A binder for this site on the Streptomyces peptidase inhibitor of family I36 faced a mixed chemical problem. It had to cover leucine, methionine and tyrosine side chains spread across strands and loops, while accommodating the charges and backbone polar groups between them.

The target sequence was: MALAAGLSSASVSSAAAAPVREIWGSGLDACPQESLCLYQNDDFNGSSDARIWIVTGDVGNLSTYDANDRATSVYYNASHGSATLYANKHYNNGNLDDMLRLSGGDRYADLHESLPGLHGSDDDGERPATVKMNDRISSVTFSTF

The starting minibinder, 75 residues long, was: RRRDEELEWILKIFEELVVKRPDIETFENFLDSVKRRGFDELYEYLKEVLERAKGSGDMREVLREAVEEYRRRRR

Computed backbone of the complex, before any changes:
Amino acid sequence: MALAAGLSSASVSSAAAAPVREIWGSGLDACPQESLCLYQNDDFNGSSDARIWIVTGDVGNLSTYDANDRATSVYYNASHGSATLYANKHYNNGNLDDMLRLSGGDRYADLHESLPGLHGSDDDGERPATVKMNDRISSVTFSTF
Amino acid sequence: RRRDEELEWILKIFEELVVKRPDIETFENFLDSVKRRGFDELYEYLKEVLERAKGSGDMREVLREAVEEYRRRRR
């Protein structure tokens, strides 16, 4: 009788699940540990519960999870490491184009703001050292996953 | 001081985009971006790394070792 088979394996099986799941909620406390949370509205859905996409692995195309170009606030609830948010699908195809990087514990309440990020500089003339990522986040990588 | 911070950003992005998922085209796109941003010493270093990686049976290991070596030299 293999009755003990379910003791540990259930929790490990959850770790192999899809890299994005969706919940309805608000606030920083709604974001699980070791997760990047993309909030539908500013201030982490501060006015009322709304969609939160919980990201726990690299995602080359957030459209697969109906999350592409929809986030207005973001929180990386982690003890260390970094999450990188790219403006283009497939991690900008390796190009150093618009992106925003969060260390563990970092959050941005309003992605409409000009935030310290990496911005393309290919054009004639100077580019700002900031980036606006509201409704533009299309792919994600993590330094630790 | 911002130049040093930007360089560290670029190295972390290299690890996440190229080392994690080795791909010659992705690496070449990355190199072009590094050159356009004026990081000539990093560009020349990574250009040599690219040639070593092309000749290797284990590209990921070549890339990982190269980043560790570059960081050691900078300390």

All structures and outcomes here were predicted by computation, and none came from an experiment.

At the start, the binder's first helix laid Trp9, Ile10 and Ile13 against a patch formed by target Leu96, Met99 and Leu118. Its second helix followed the target loop from Asn93 to Leu96. Each design was compared with the parent, meaning the best binder found up to that point.

The first design combined Glu6Asn and Glu16Asn in helix 1, and predicted affinity increased. Glu6 had only grazed target Leu118, whereas Asn6 packed against it and hydrogen-bonded to the backbone of target His119. Asn16 kept a hydrogen bond to target Thr141 but gave up one to Thr84 and a salt bridge to Arg101. The binder shifted, and its Trp9 now bonded to target Thr84. The shorter, neutral amides may have allowed a fit worth more than the lost charge pair. Both edits were carried forward.

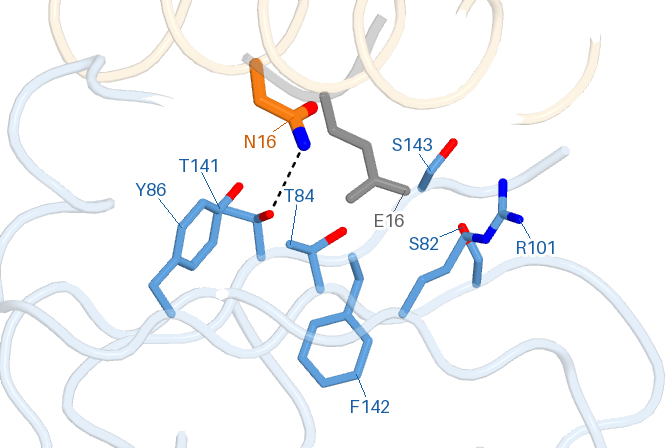
Glu16Asn is shown near target Thr84, Arg101 and Thr141, with the old side chain gray, the new one orange and target residues blue. In every panel, a dashed line is a polar contact in that particular model; some don't hold up in repeat predictions, and the text doesn't count them.

Val34Met with Phe39Ala was predicted to be severely damaging. Position 34, in helix 2, made little contact with target Leu96 either way. In the following loop, Phe39 had rested on target Gly120, while alanine touched Asp124 instead. Glycine leaves the backbone accessible to a flat ring, so losing that cover was a plausible cost.

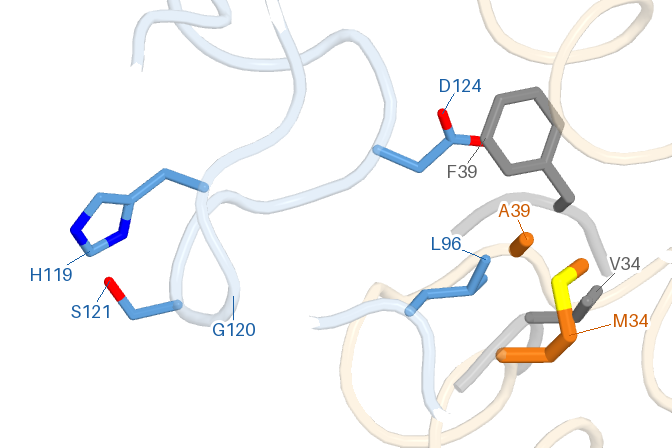
Phe39Ala and Val34Met are shown with target Leu96, Gly120 and Asp124.

The calculation strongly disfavored Trp9Phe with Arg21Tyr. The smaller ring at position 9 lost target Thr84, Leu100 and Gly117, and had no indole NH to donate a hydrogen bond. Tyr21, in the loop after helix 1, still met target Tyr91 but lacked arginine's bonds to Asn93 and the His90 backbone. Either loss could have mattered.

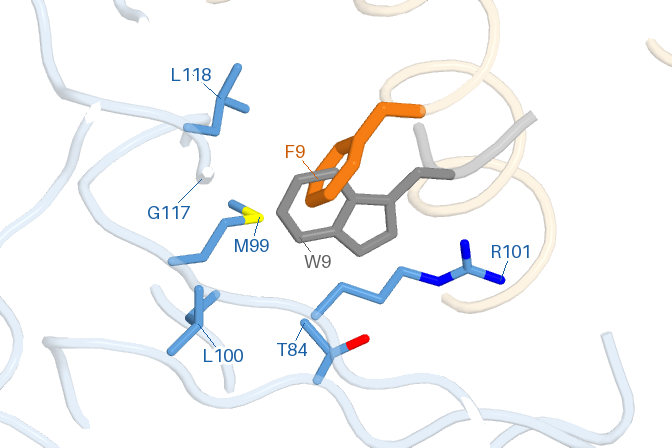
Trp9Phe is shown among target Thr84, Met99, Arg101 and Leu118.

Arg71Leu, in helix 4, was predicted to impair binding. Neither side chain touched the target consistently, so the contacts did not explain this result.

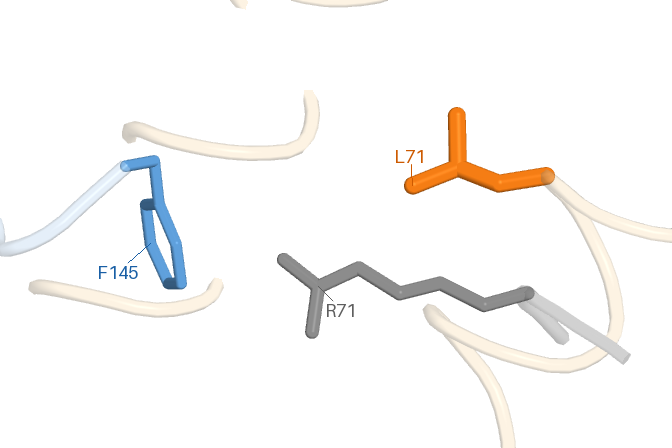
Arg71Leu is shown with target Phe145.

With Asn29Tyr and Arg36Ile in helix 2, predicted affinity decreased sharply. Asn29 had hydrogen-bonded to the backbone of target Asn93, and Arg36 had brushed target Asn95. The variant could not be placed reliably on the target, leaving its contacts unknown. Tyrosine may have been too bulky to replace the small amide.

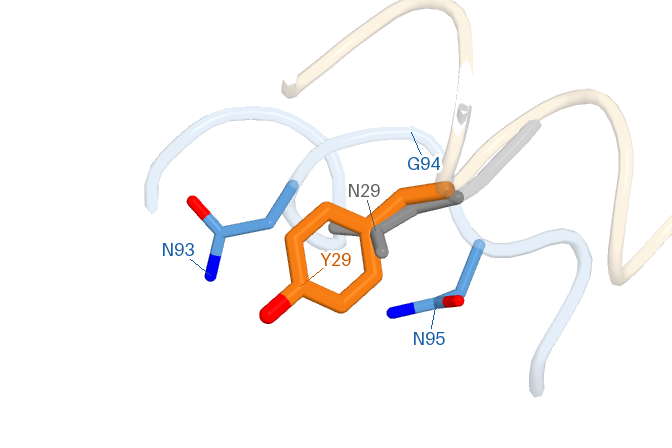
Asn29Tyr is laid onto the parent's pose beside target Asn93, Gly94 and Asn95.

Asn6Asp with Ile13Gly was predicted to impair binding greatly. Asp6 lost the bond to the target's His119 backbone and brought a negative charge near target Asp122. Gly13 gave up the packing against target Leu96 and Met99. Repulsion, lost hydrophobic contact and glycine's tendency to loosen helices could all have contributed.

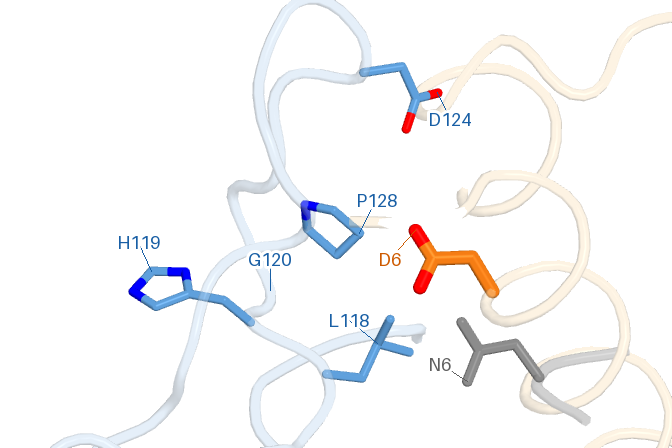
Asn6Asp is shown near target Leu118, His119 and Asp124.

Arg37Tyr, at the end of helix 2, was predicted to be advantageous. Arginine had packed against target Leu96 and Leu118 and bonded to their backbones. Tyrosine kept the packing, extended it to target Gly120 and hydrogen-bonded to Asp97. A rigid ring with a polar tip apparently suited this junction of leucines and an acid. The edit was made alone, so the gain could be assigned to it, and it joined the parent.

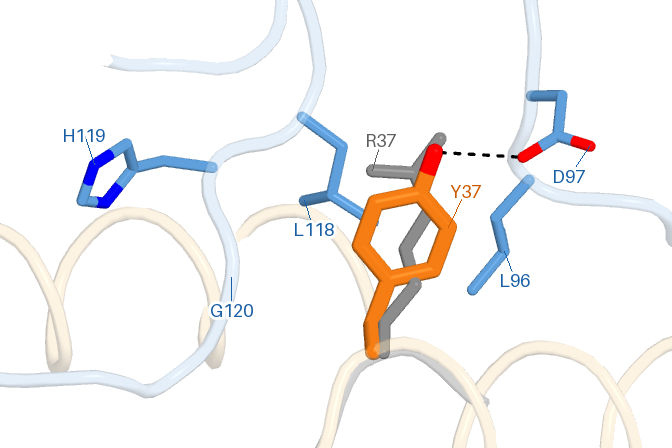
Arg37Tyr is shown with target Leu96, Asp97, Leu118 and Gly120.

Phe39Leu caused a large decrease in predicted affinity. Phenylalanine had lain against target Ser121, but leucine found no lasting contact. The binder moved, and its Asn6 lost hold of target His119. This single edit suggested that hydrophobicity was not enough at position 39, and that the ring's shape or reach mattered.

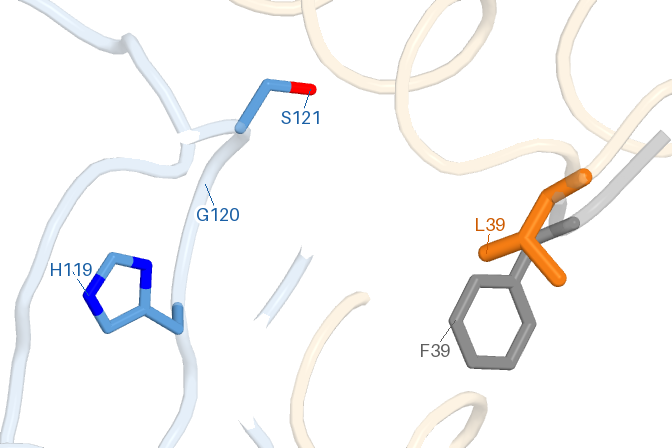
Phe39Leu is shown beside target His119, Gly120 and Ser121.

Arg21Phe with the reversal Tyr37Arg was heavily disfavored by the calculation. Phe21 lost all of arginine's contacts with target His90, Tyr91 and Asn93. Arg37 formed a salt bridge to target Asp124 but gave up Asp97 and Gly120. The new charge pair evidently did not offset the combined losses.

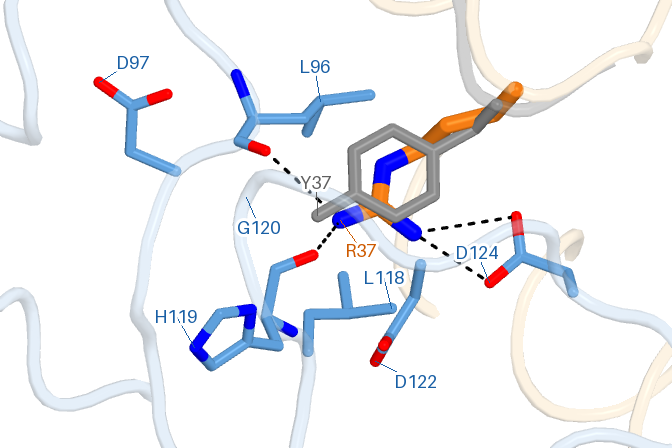
Tyr37Arg is shown with target Leu96, Asp97, His119 and Asp124.

The loop edits Gly38Asp and Phe39Ser were predicted to be highly damaging. Both the backbone hydrogen bond of Gly38 and the packing of Phe39 against target Ser121 disappeared. The binder shifted, and its Asn6 parted from target Leu118 and His119, suggesting that this binder loop also helped to position helix 1.

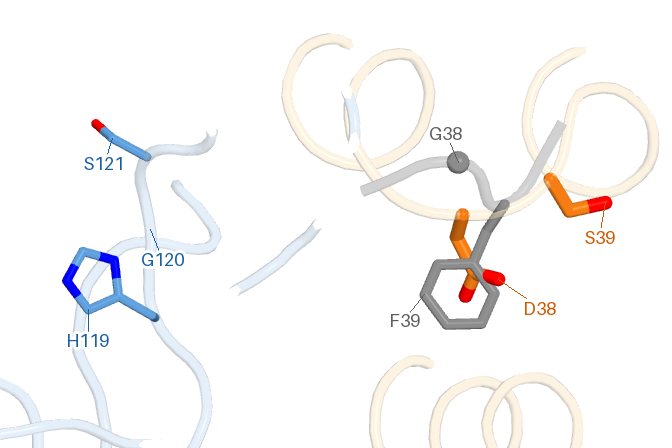
Gly38Asp and Phe39Ser are shown near target His119, Gly120 and Ser121.

Lys12Thr with Leu17Ile, both in helix 1, was predicted to be tolerated. Thr12 kept contact with target Ser143 but lost Phe145, while Ile17 packed against target Tyr91, which leucine had scarcely reached. Gains and losses may have cancelled, and the parent was retained.

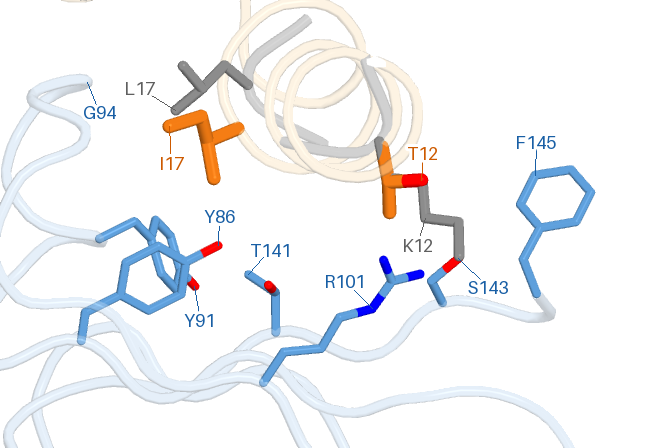
Lys12Thr and Leu17Ile are shown with target Tyr91, Ser143 and Phe145.

Arg1Ser with Leu17Val was predicted to improve binding. Position 1 had no persistent target contact before or after. Val17 settled against target Tyr91, and binder Asn16 gained a bond to the backbone of target Phe142, although binder Lys20 and Arg21 lost some contacts. A compact, beta-branched side chain may have fitted well, but isoleucine had made the same contact in a design with no net gain, so valine could not be given sole credit. Both edits entered the parent.

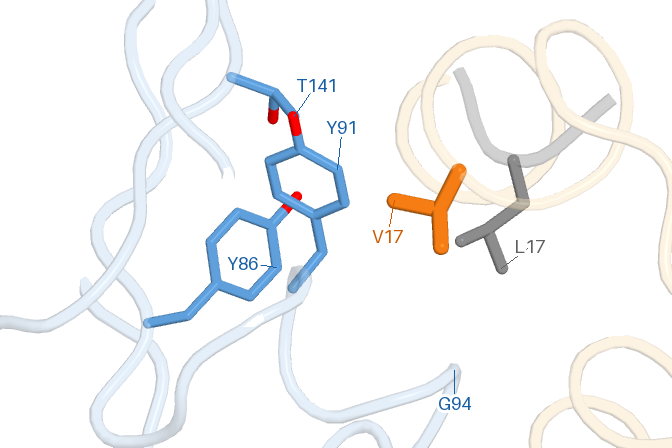
Leu17Val is shown near target Tyr86, Tyr91 and Gly94.

The calculation disfavored Phe39Glu. Glutamate did not reproduce the ring's packing against target Gly120 and Ser121, and binder Asn6, Tyr37 and Gly38 each lost a contact with the same target loop. Phenylalanine again seemed to support interactions beyond its own.

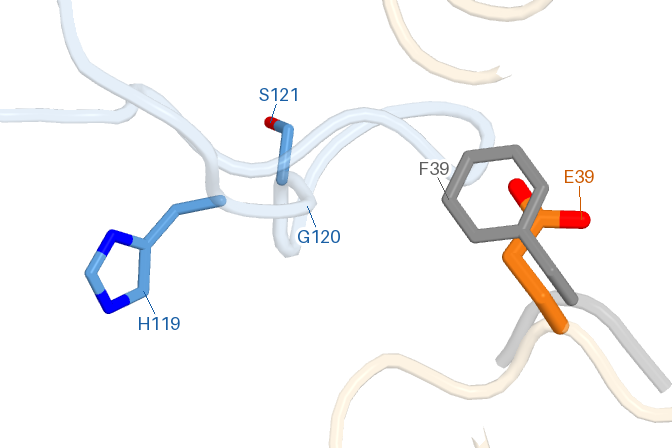
Phe39Glu is shown with target His119, Gly120 and Ser121.

Ile13Val with Thr26Met left predicted affinity essentially unchanged. Valine still touched target Leu96 and Met99, as glycine had failed to do, so a slightly smaller hydrophobic group appeared sufficient. Met26, in helix 2, made fuller contact with target Asn93 than threonine had. Neither edit was kept.

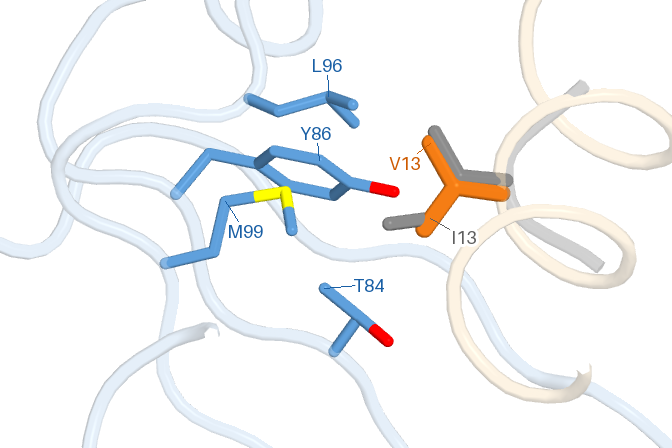
Ile13Val is shown beside target Leu96 and Met99.

Lys12Arg was predicted to be tolerated, and was not carried forward. Arginine preserved the packing against target Ser143 and Phe145 but lacked lysine's hydrogen bonds to the backbone of Thr144 and Phe145. Those bonds, at the very end of the target chain, probably contributed little.

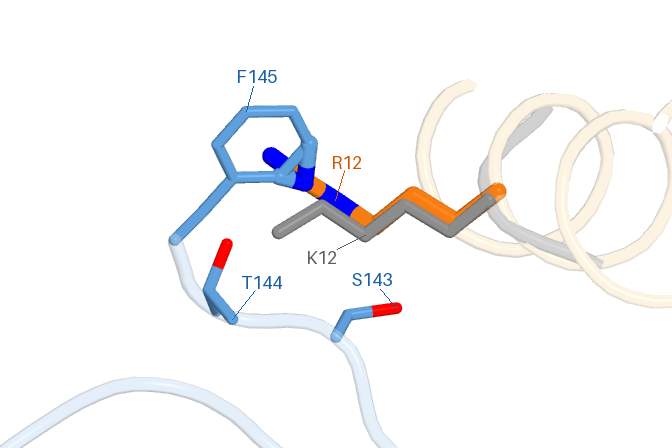
Lys12Arg is shown with target Ser143, Thr144 and Phe145.

After Trp9Val and Ser33His, predicted affinity decreased. Of the broad target surface under tryptophan, valine reached only Arg101. In helix 2, His33 kept serine's bond to the backbone of target Leu96 and added one to Asn95. The loss of the large ring was the likelier cause, though the edits were not separated.

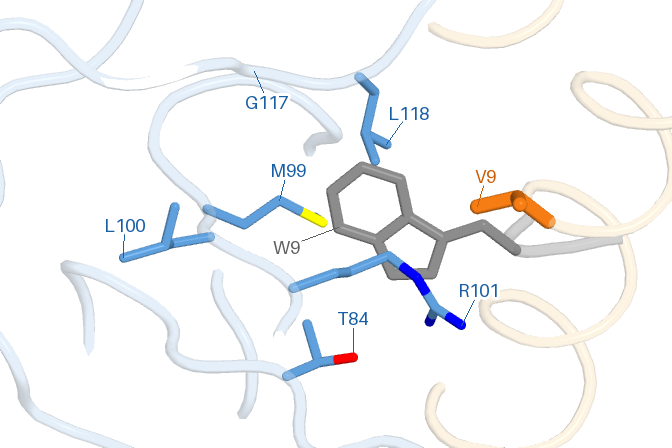
Trp9Val is shown among target Thr84, Met99, Arg101 and Leu118.

Arg36Ile with Phe39Val was predicted to be damaging. In this parent, Arg36 formed a salt bridge with target Asp97, and Phe39 covered target Gly120 and Ser121. Neither replacement maintained a target contact, so both may have contributed.

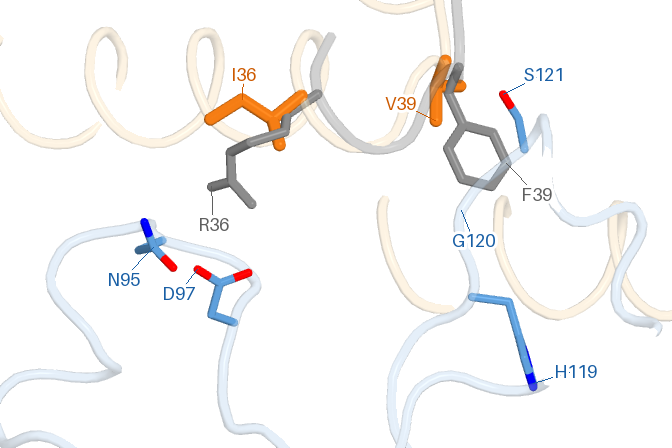
Arg36Ile and Phe39Val are shown with target Asp97, Gly120 and Ser121.

Ile10Asn with Tyr37Arg was predicted to impair binding severely. Ile10 had packed against target Leu96 and Leu118, whereas asparagine only skimmed Leu96. Arg37 bonded to the target backbone but lost the packing against both leucines and the bond to Asp97. Together, the edits probably stripped too much nonpolar cover from this patch.

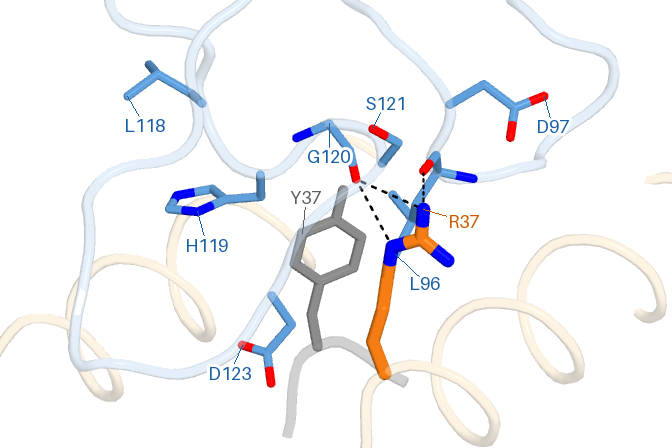
Tyr37Arg is shown near target Leu96, Asp97, Leu118 and Gly120.

Trp9Glu with Tyr37Leu was disfavored by the calculation. Glu9 gained a salt bridge to target Arg101 but lost Thr84, Met99, Leu100 and Gly117. Leu37 retained target Leu96 and Gly120 but not Leu118 or Asp97. One charge pair seemed a poor exchange for two rings that both packed and hydrogen-bonded.

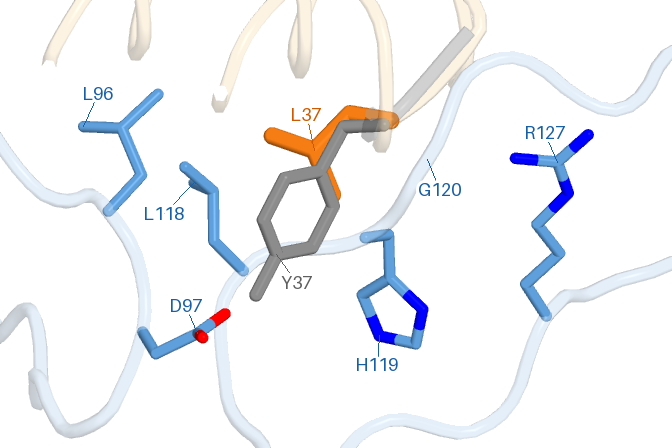
Tyr37Leu is shown with target Leu96, Asp97, Leu118 and Gly120.

The best design overall carried Arg1Ser, Glu6Asn, Glu16Asn, Leu17Val and Arg37Tyr. Its interface was modelled with confidence, and it was predicted to bind far better than the starting minibinder.

Its sequence was: SRRDENLEWILKIFENVVVKRPDIETFENFLDSVKRYGFDELYEYLKEVLERAKGSGDMREVLREAVEEYRRRRR

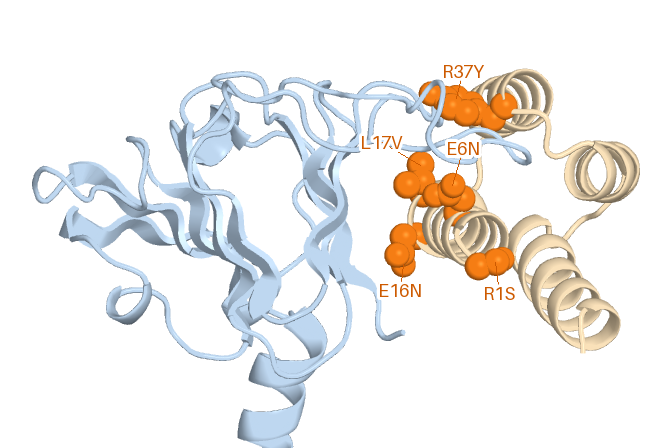
The final complex is shown with the target pale blue, the binder pale orange and the side chains that differ from the start as orange spheres.

Taken together, the predictions favored a binder that covered target Leu96, Met99 and Leu118 with nonpolar surface and placed hydrogen bonds around it. Binder Trp9 and Tyr37 did both jobs, supported by Ile10 and by isoleucine or valine at position 13. Phe39 lay against the target's Gly120 and Ser121, and every design that replaced it fared worse. Around this core, the favored binder had neutral amides at positions 6, 16 and 29, a small branched residue at 17, glycine at 38, and arginines at 21 and 36, although most of these preferences rested on paired edits. Binder positions 12 and 26 appeared more permissive. The calculations disfavored designs that shrank or removed the binder's interface rings at 9, 37 and 39, put a polar residue at 10 or glycine at 13, or placed an acid at 6 near target Asp122. New salt bridges did not rescue designs that gave up aromatic packing.